Side-chain swaps in a minibinder against MjaVIP

An exposed phenylalanine, set among charged neighbours on a helix, marked one end of the site on MjaVIP, a putative type II restriction enzyme from Methanocaldococcus jannaschii. None of the binders described here was made or tested, and their structures and binding effects are all predictions.

Target sequence: MLHFGGFIMEINHISKILEKEREEYIRNKVEEYLKQGFSKDDAVNKANQSWRTYIGHRIQDVIYNLLKKFLKDSGLKVTTDKALNNRNLPEELDKVKRLIAINYGEYLFLPDADVIVYKVENNDIKIIAIISVKNSFRERRFETTYWKLKLKESPVTSHIKVFLATPDKDNEISYKCPNGKPKKMRIILEYELDGIYFLKEDFEETEKAKHFGKIVEDIIEISKKL

Starting binder, 83 residues: SDLEERAEMLIEFAEYLIRLAEELLEEGRPEFAIEWLKIAVRFLQLALELARKNNLDELAERIEKLIERAKELIERAEKIKES

Folding the sequences together gives this model.
């Protein structure tokens, strides 16, 4: 089993890089929008919106590449929802797409999963886990739990683990309330999901809420049981 | 399970981070490139530790060259940041 004490520490430094990028990105974007004639308040709002799009793509790319590199020697493969939406899918990815699709009567939808982990055994494909990447929880707070509940409704997809990966920079789920009780959003996410993986150092750690560096080991262990 | 396999995983991820940093340098974002390069060096140092503990001399030499390359990129990025 892969055991990386130093690996976990280095993964936590990624969250520090992301925070430094935020500060400079927003400063530059505000300056750009002000030059375009926007008010200060509008420039700040637009810069923050621009950052959310930018960082979402950056975090997904880093997570995709991390999982792809660290899972391959365990016989695990990694793809993305973007790759599955291409019109010219290789046969293997077309099978992955069909195996994760959710039935809505006459229609089939892909869950909004950012990163998908699967394995191939005896020419069969088994989906192991999906990872949803959330930078903040201001909009669509429970989208990931919705997809978990939908996947549980079918025996074909009920085994799929659903994880949330987040820097949680606004501390919406990281800490308890002043009265010592977990925040309501944290309670619901932790109860419904199979794990929450934080891209930061400081948060209330539990059996399901862990440092992001633990995700590789957890996925490998899950794959051995399928 | 093999310590060589662990080192290769660390190396491959570090190489990805170096490529990410090179893209950022081409985009004129040296301060971001420097931070990603520092993380790449840390992963390479972990891989080097594994290689040395297991007397994998050829692998260790390869890793040392990658660290040197990453540090040279950091130096270039620092000069770009200051100009």
């Amino acid at each position: 089993m892969l055991h990386f004490g130093g690996f976990i520490m280095e993964i936590n430094h990624i969250s520090k890089i992301l925070e430094k990028e935020r500060e400079e990105y927003i400063r530059n974007k505000v300056e750009e929008y002000l030059k375009q004639g926007f008010s200060k308040d509008d420039a700040v709002n637009k810069a923050n919106q621009s950052w959310r799009t930018y960082i979402g793509h950056r975090i997904q790319d880093v997570i995709y590449n991390l999982l792809k590199k660290f899972l391959k020697d365990s016989g695990l493969k990694v793809t993305t929802d973007k790759a599955l939406n291409n019109r010219n899918l290789p046969e293997e990815l077309d099978k992955v797409k069909r195996l994760i699709a959710i039935n809505y009567g006459e229609y089939l939808f892909l869950p909004d999963a950012d990163v998908i982990v699967y394995k191939v055994e005896n020419n069969d494909i088994k989906i192991i886990a999906i990872i949803s990447v959330k930078n903040s929880f201001r909009e669509r707070r429970f989208e990931t739990t919705y997809w978990k509940l939908k996947l549980k409704e079918s025996p074909v997809t009920s085994h799929i683990k659903v994880f949330l990966a987040t820097p949680d920079k606004d501390n919406e789920i990281s800490y308890k309330c002043p009265n010592g009780k977990p925040k309501k959003m944290r309670i619901i996410l932790e109860y419904e999901l199979d794990g929450i993986y934080f891209l930061k150092e400081d948060f209330e750690e539990t059996e399901k809420a862990k440092h992001f560096g633990k995700i590789v080991e957890d996925i490998i262990e899950i794959s051995k049981k399928l | 399970s093999d310590l060589e396999e662990r080192a290769e995983m660390l190396i491959e991820f570090a190489e990805y981070l170096i490529r990410l940093a090179e893209e950022l340098l081409e985009e004129g974002r040296p301060e971001f490139a420097i931070e990603w390069l520092k993380i790449a060096v840390r992963f390479l140092q972990l891989a080097l530790e594994l290689a040395r503990k297991n007397n994998l001399d050829e692998l260790a030499e390869r890793i040392e060259k990658l660290i040197e390359r990453a540090k040279e990129l950091i130096e270039r990025a620092e000069k770009i940041k200051e100009s």

That phenylalanine was target F70. The binder's first helix followed the target from R58 to D73, while its second ran mainly along G6 to E24. Below, every swap is in the binder, and the residues it contacts are the target's. The starting binder served as the first working design.

The first mutant was Y16P+R29I+E35V+L46V. Binder Y16 had hydrogen-bonded to target D61, and loop residue R29 to Y54, while E35 had formed a salt bridge with K20 and L46 had touched G6. Predicted binding was greatly reduced. The binder could not be placed reliably, perhaps because proline disrupted the first helix just as several polar links were removed.

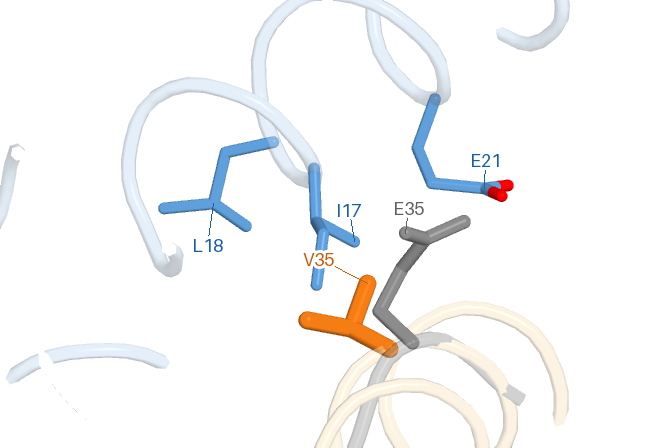
E35V near target I17, L18 and E21 (blue), with the old side chain gray, the new one orange and the old binder laid onto the new pose. In every panel, a dashed line is a polar contact in that particular model; only those that persist from model to model count as bonds in the text.

R6Y+L10F+I39M+L46M replaced binder R6, which had lain against target L2 and F4, along with L10 against F70, I39 against H13 and I17, and L46 against G6. It scored above the starting binder and became the working design. Binder M39 reached E10, I14 and I17, both F10 and M46 added F7, and Y6 only grazed M1. Fuller coverage of the nonpolar surface may have helped, though no single swap could be credited.

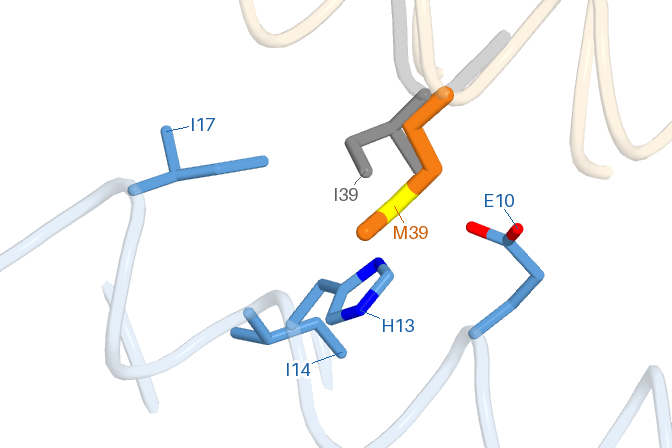
I39M with target E10, H13, I14 and I17.

In R29H+F32D+M46D, binder R29 had been brushing target E21 and Y54, F32 had covered K20, E21 and E24, and M46 had met G6 and F7. The combination was predicted to be very harmful, and its position on the target was uncertain. One aspartate probably faced repulsion from the glutamates, while the other put a charge against a nonpolar patch.

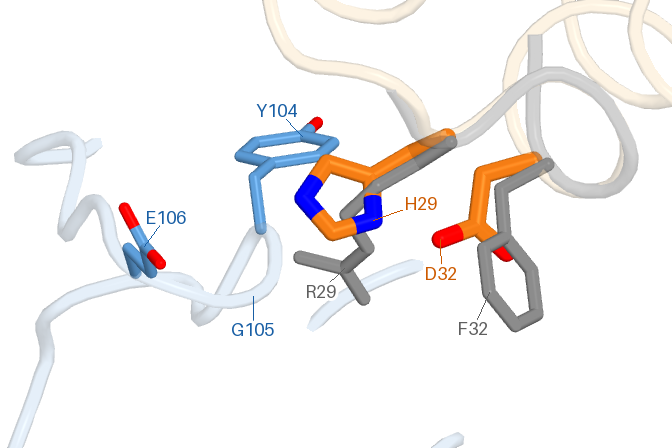
R29H+F32D with target Y104, G105 and E106, the old binder laid onto the new pose.

Next came E5K+Y6L+F10L+E31K+M46L. Binder E5 and E31 had sat near like charges, target D73 and E24, while Y6 had grazed M1, F10 had touched F7 and F70, and M46 had touched G6 and F7. Predicted binding improved, and all five swaps were kept. The lysines made only glancing contact with the two acids, so relief of repulsion was a plausible reason. Binder L6 skimmed F70, L10 held F7 and F70, and L46 met F4 and G6.

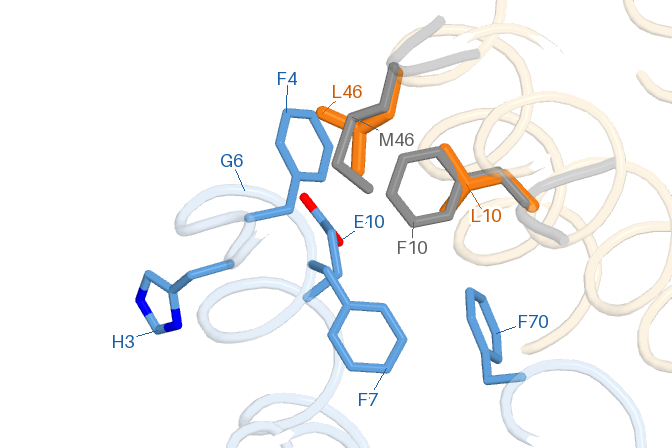
M46L+F10L with target F4, G6, F7 and F70.

K5A+Y16T+M39F altered binder K5 at the fringe of target D73, M39 against I11, I14 and I17, and Y16, which had touched N65 and hydrogen-bonded to D61 and the V62 backbone. This mutant scored far below the working design, and no dependable complex emerged. Threonine was probably too short to replace the tyrosine, although the bulkier F39 may have shared the blame.

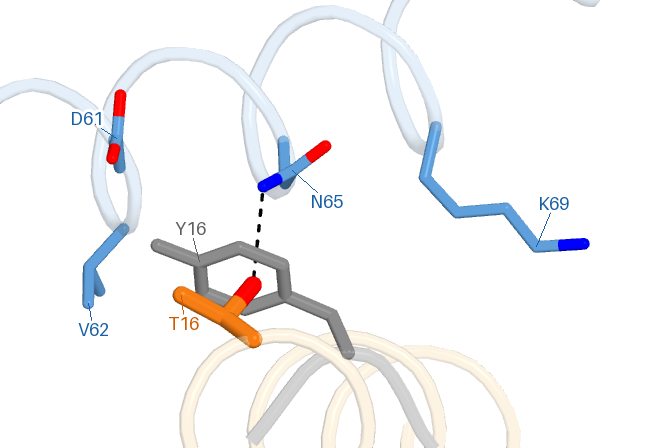
Y16T with target D61, V62, N65 and K69.

M9Q+M39L exchanged two binder methionines, the first resting on target F70 and D73, the second on I11, I14 and I17. The pair was predicted to boost binding and was carried forward. Binder Q9 stayed against F70 while hydrogen-bonding to its backbone and to D73, L39 settled on E10, H13 and I17, and W36 gained a hydrogen bond to E21. An amide seemed to suit the partly polar surroundings of F70, but its effect was not separated from the leucine's.

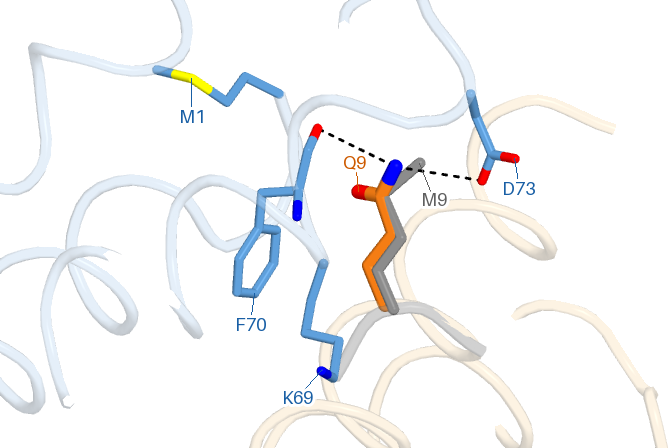
M9Q with target K69, F70 and D73.

L6R+Q9K+L46M changed that hydrogen-bonding glutamine, together with the binder leucines touching target F70 and G6. Predicted binding was reduced. Binder K9 formed a salt bridge with D73, R6 met M1, and M46 spread over G6, F7 and E10. The charge pair may have been a poor trade for the glutamine's hydrogen bonds.

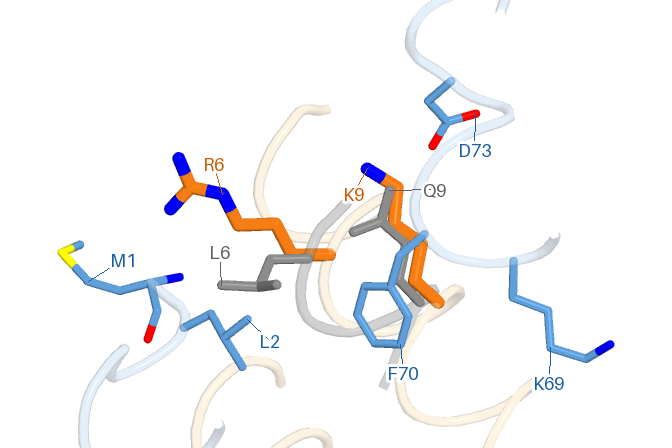
Q9K+L6R with target M1, L2, F70 and D73.

L6R+K31Y+L46M replaced the same leucines and binder K31, which had lightly contacted target E24. It scored slightly below the working design. Binder R6 reached L2 and M46 added F7, but Y31 found no lasting partner. Losing a positive charge near E24 might explain the small cost.

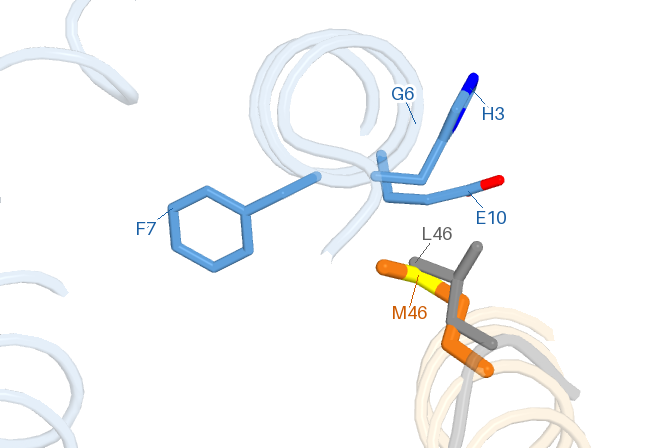
L46M with target H3, G6, F7 and E10.

In L6R+L17V+L46M, those two swaps accompanied one at binder L17, which had made no consistent target contact. Predicted binding was essentially unchanged, and the working design stayed. Binder R6 skimmed F70, M46 lay on F7, and V17 remained out of contact. This suggested that the shared swaps were roughly neutral together, pointing to Q9K and K31Y in the preceding losses.

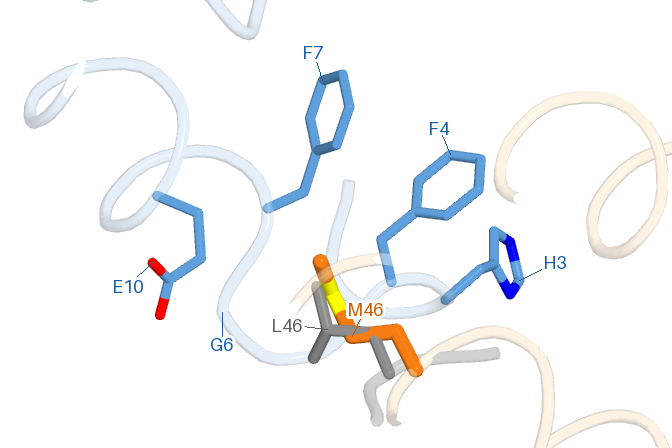
L46M with target H3, F4, G6, F7 and E10.

F32Y+W36V+L50Q involved binder F32 over target K20, E21 and E24, L50 beside L2, and W36, which had nestled among I14, I17, L18 and V62 and hydrogen-bonded to E21. The swaps were predicted to diminish binding sharply. Binder V36 scarcely reached I17, Y32 shifted toward I17, L18 and Y54, and Q50 stayed by L2. Hydrogen bonds to target D73, D61 and Y54 also disappeared. Removing the large ring from its hydrophobic seat was the likeliest cause.

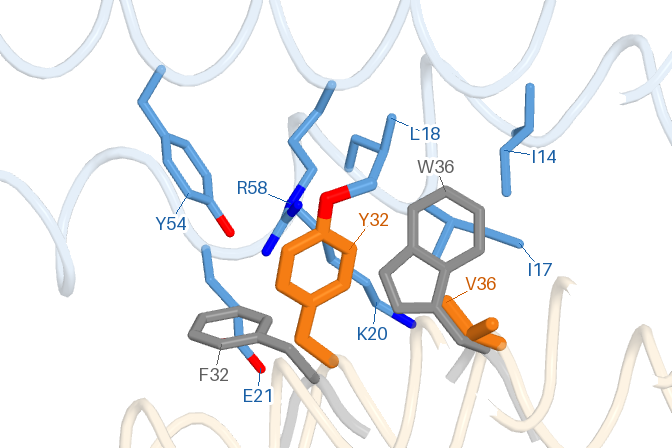
F32Y+W36V with target I14, I17, L18, E21 and Y54.

Before L6R+Q9M+L39F, binder L6 had touched target F70, Q9 had bonded to the F70 backbone and D73, and L39 had met E10, H13 and I17. The mutant scored below the working design. Binder R6 touched L2, M9 kept the glutamine's neighbours without its hydrogen bonds, and F39 added I14 as W36 lost I14 and its bond to E21. Either the missing polar links or crowding of the tryptophan could have been responsible.

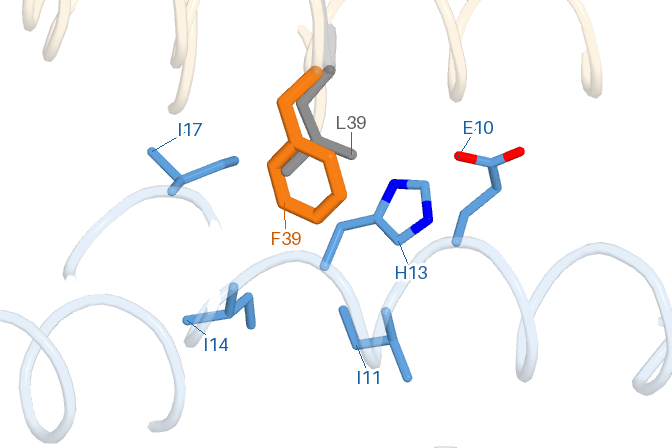
L39F with target E10, H13, I14 and I17.

F32I alone replaced the binder ring lying across target K20, E21 and E24. It was predicted to be slightly helpful and joined the working design. The isoleucine contacted I17 and E21, perhaps a better match for a nonpolar side chain than a wholly charged patch. Binder W36 lost its hydrogen bond to E21, which suggested that this bond was dispensable.

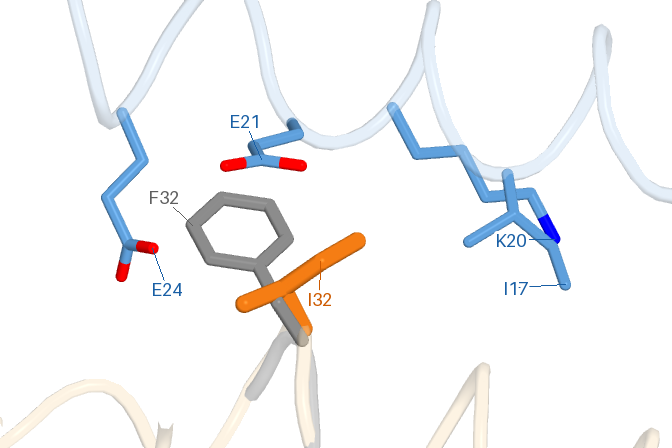
F32I with target I17, K20, E21 and E24.

Q9Y exchanged the binder glutamine bonded to target D73 and the F70 backbone. The swap was predicted to be harmless but brought no gain, and it was not kept. The tyrosine lay against K69, F70, K72 and D73 and still hydrogen-bonded to D73. Its wider reach may have been offset as binder F13 lost F70 and Y16 lost its bond to D61.

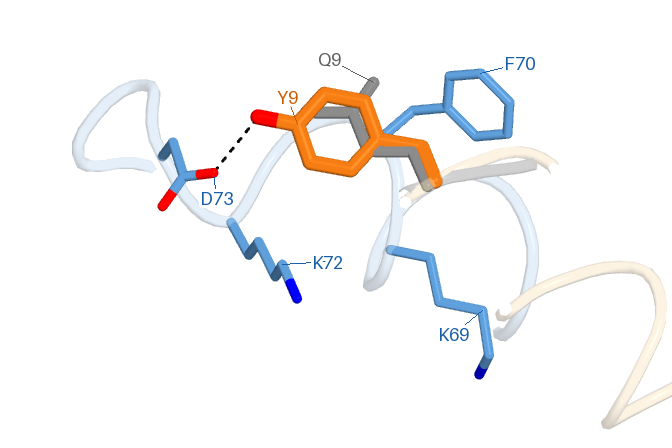
Q9Y with target K69, F70, K72 and D73.

In L24M+R29I+E35Q, binder L24 had grazed target Y54 and R58, R29 had paired with E21 and hydrogen-bonded to Y54, and E35 had touched I17 and paired with K20. Predicted binding fell steeply, leaving no trustworthy placement of the binder. Removing both salt bridges at once was a likely reason.

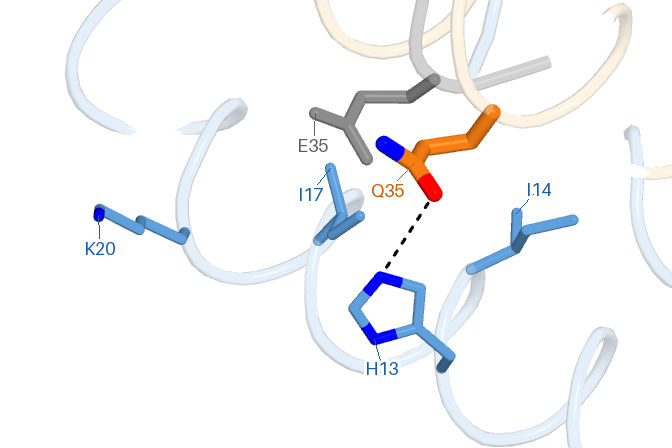
E35Q with target H13, I14, I17 and K20.

The best design overall was the one produced by F32I. It carried E5K+R6L+M9Q+E31K+F32I+I39L relative to the starting binder, scored far above it and had a confidently predicted interface.

Final binder: SDLEKLAEQLIEFAEYLIRLAEELLEEGRPKIAIEWLKLAVRFLQLALELARKNNLDELAERIEKLIERAKELIERAEKIKES

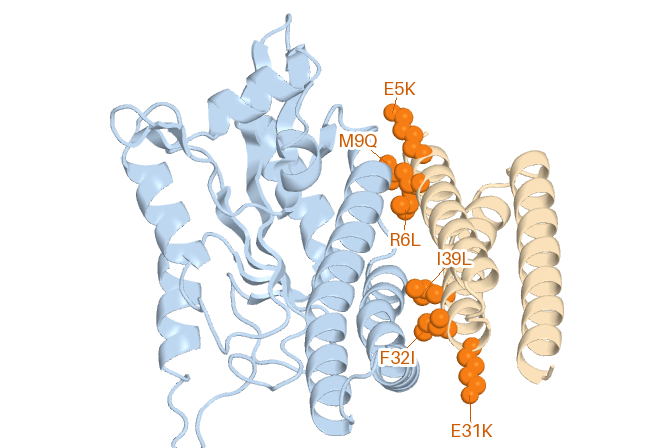
The final complex, with the target pale blue, the binder pale orange and side chains that differ from the start as orange spheres.

The predictions favored a hydrophobic core, with binder W36 among target I14, I17, L18 and V62, flanked by aliphatic side chains at binder positions 32 and 39. Binder L10 and F13 covered target F70, and F43 covered F7 and I11, although neither binder phenylalanine was varied. Around this core, the favored designs had binder Y16 bonding to target D61, glutamine or tyrosine at position 9 bonding to D73, and R29 and E35 pairing with E21 and K20. They also had lysine instead of glutamate at binder positions 5 and 31. The swaps to avoid, all judged from combinations, were proline or threonine at binder position 16, a small residue at 36, phenylalanine at 39, lysine at 9, aspartate at 32 or 46, and loss of the charges at 29 and 35.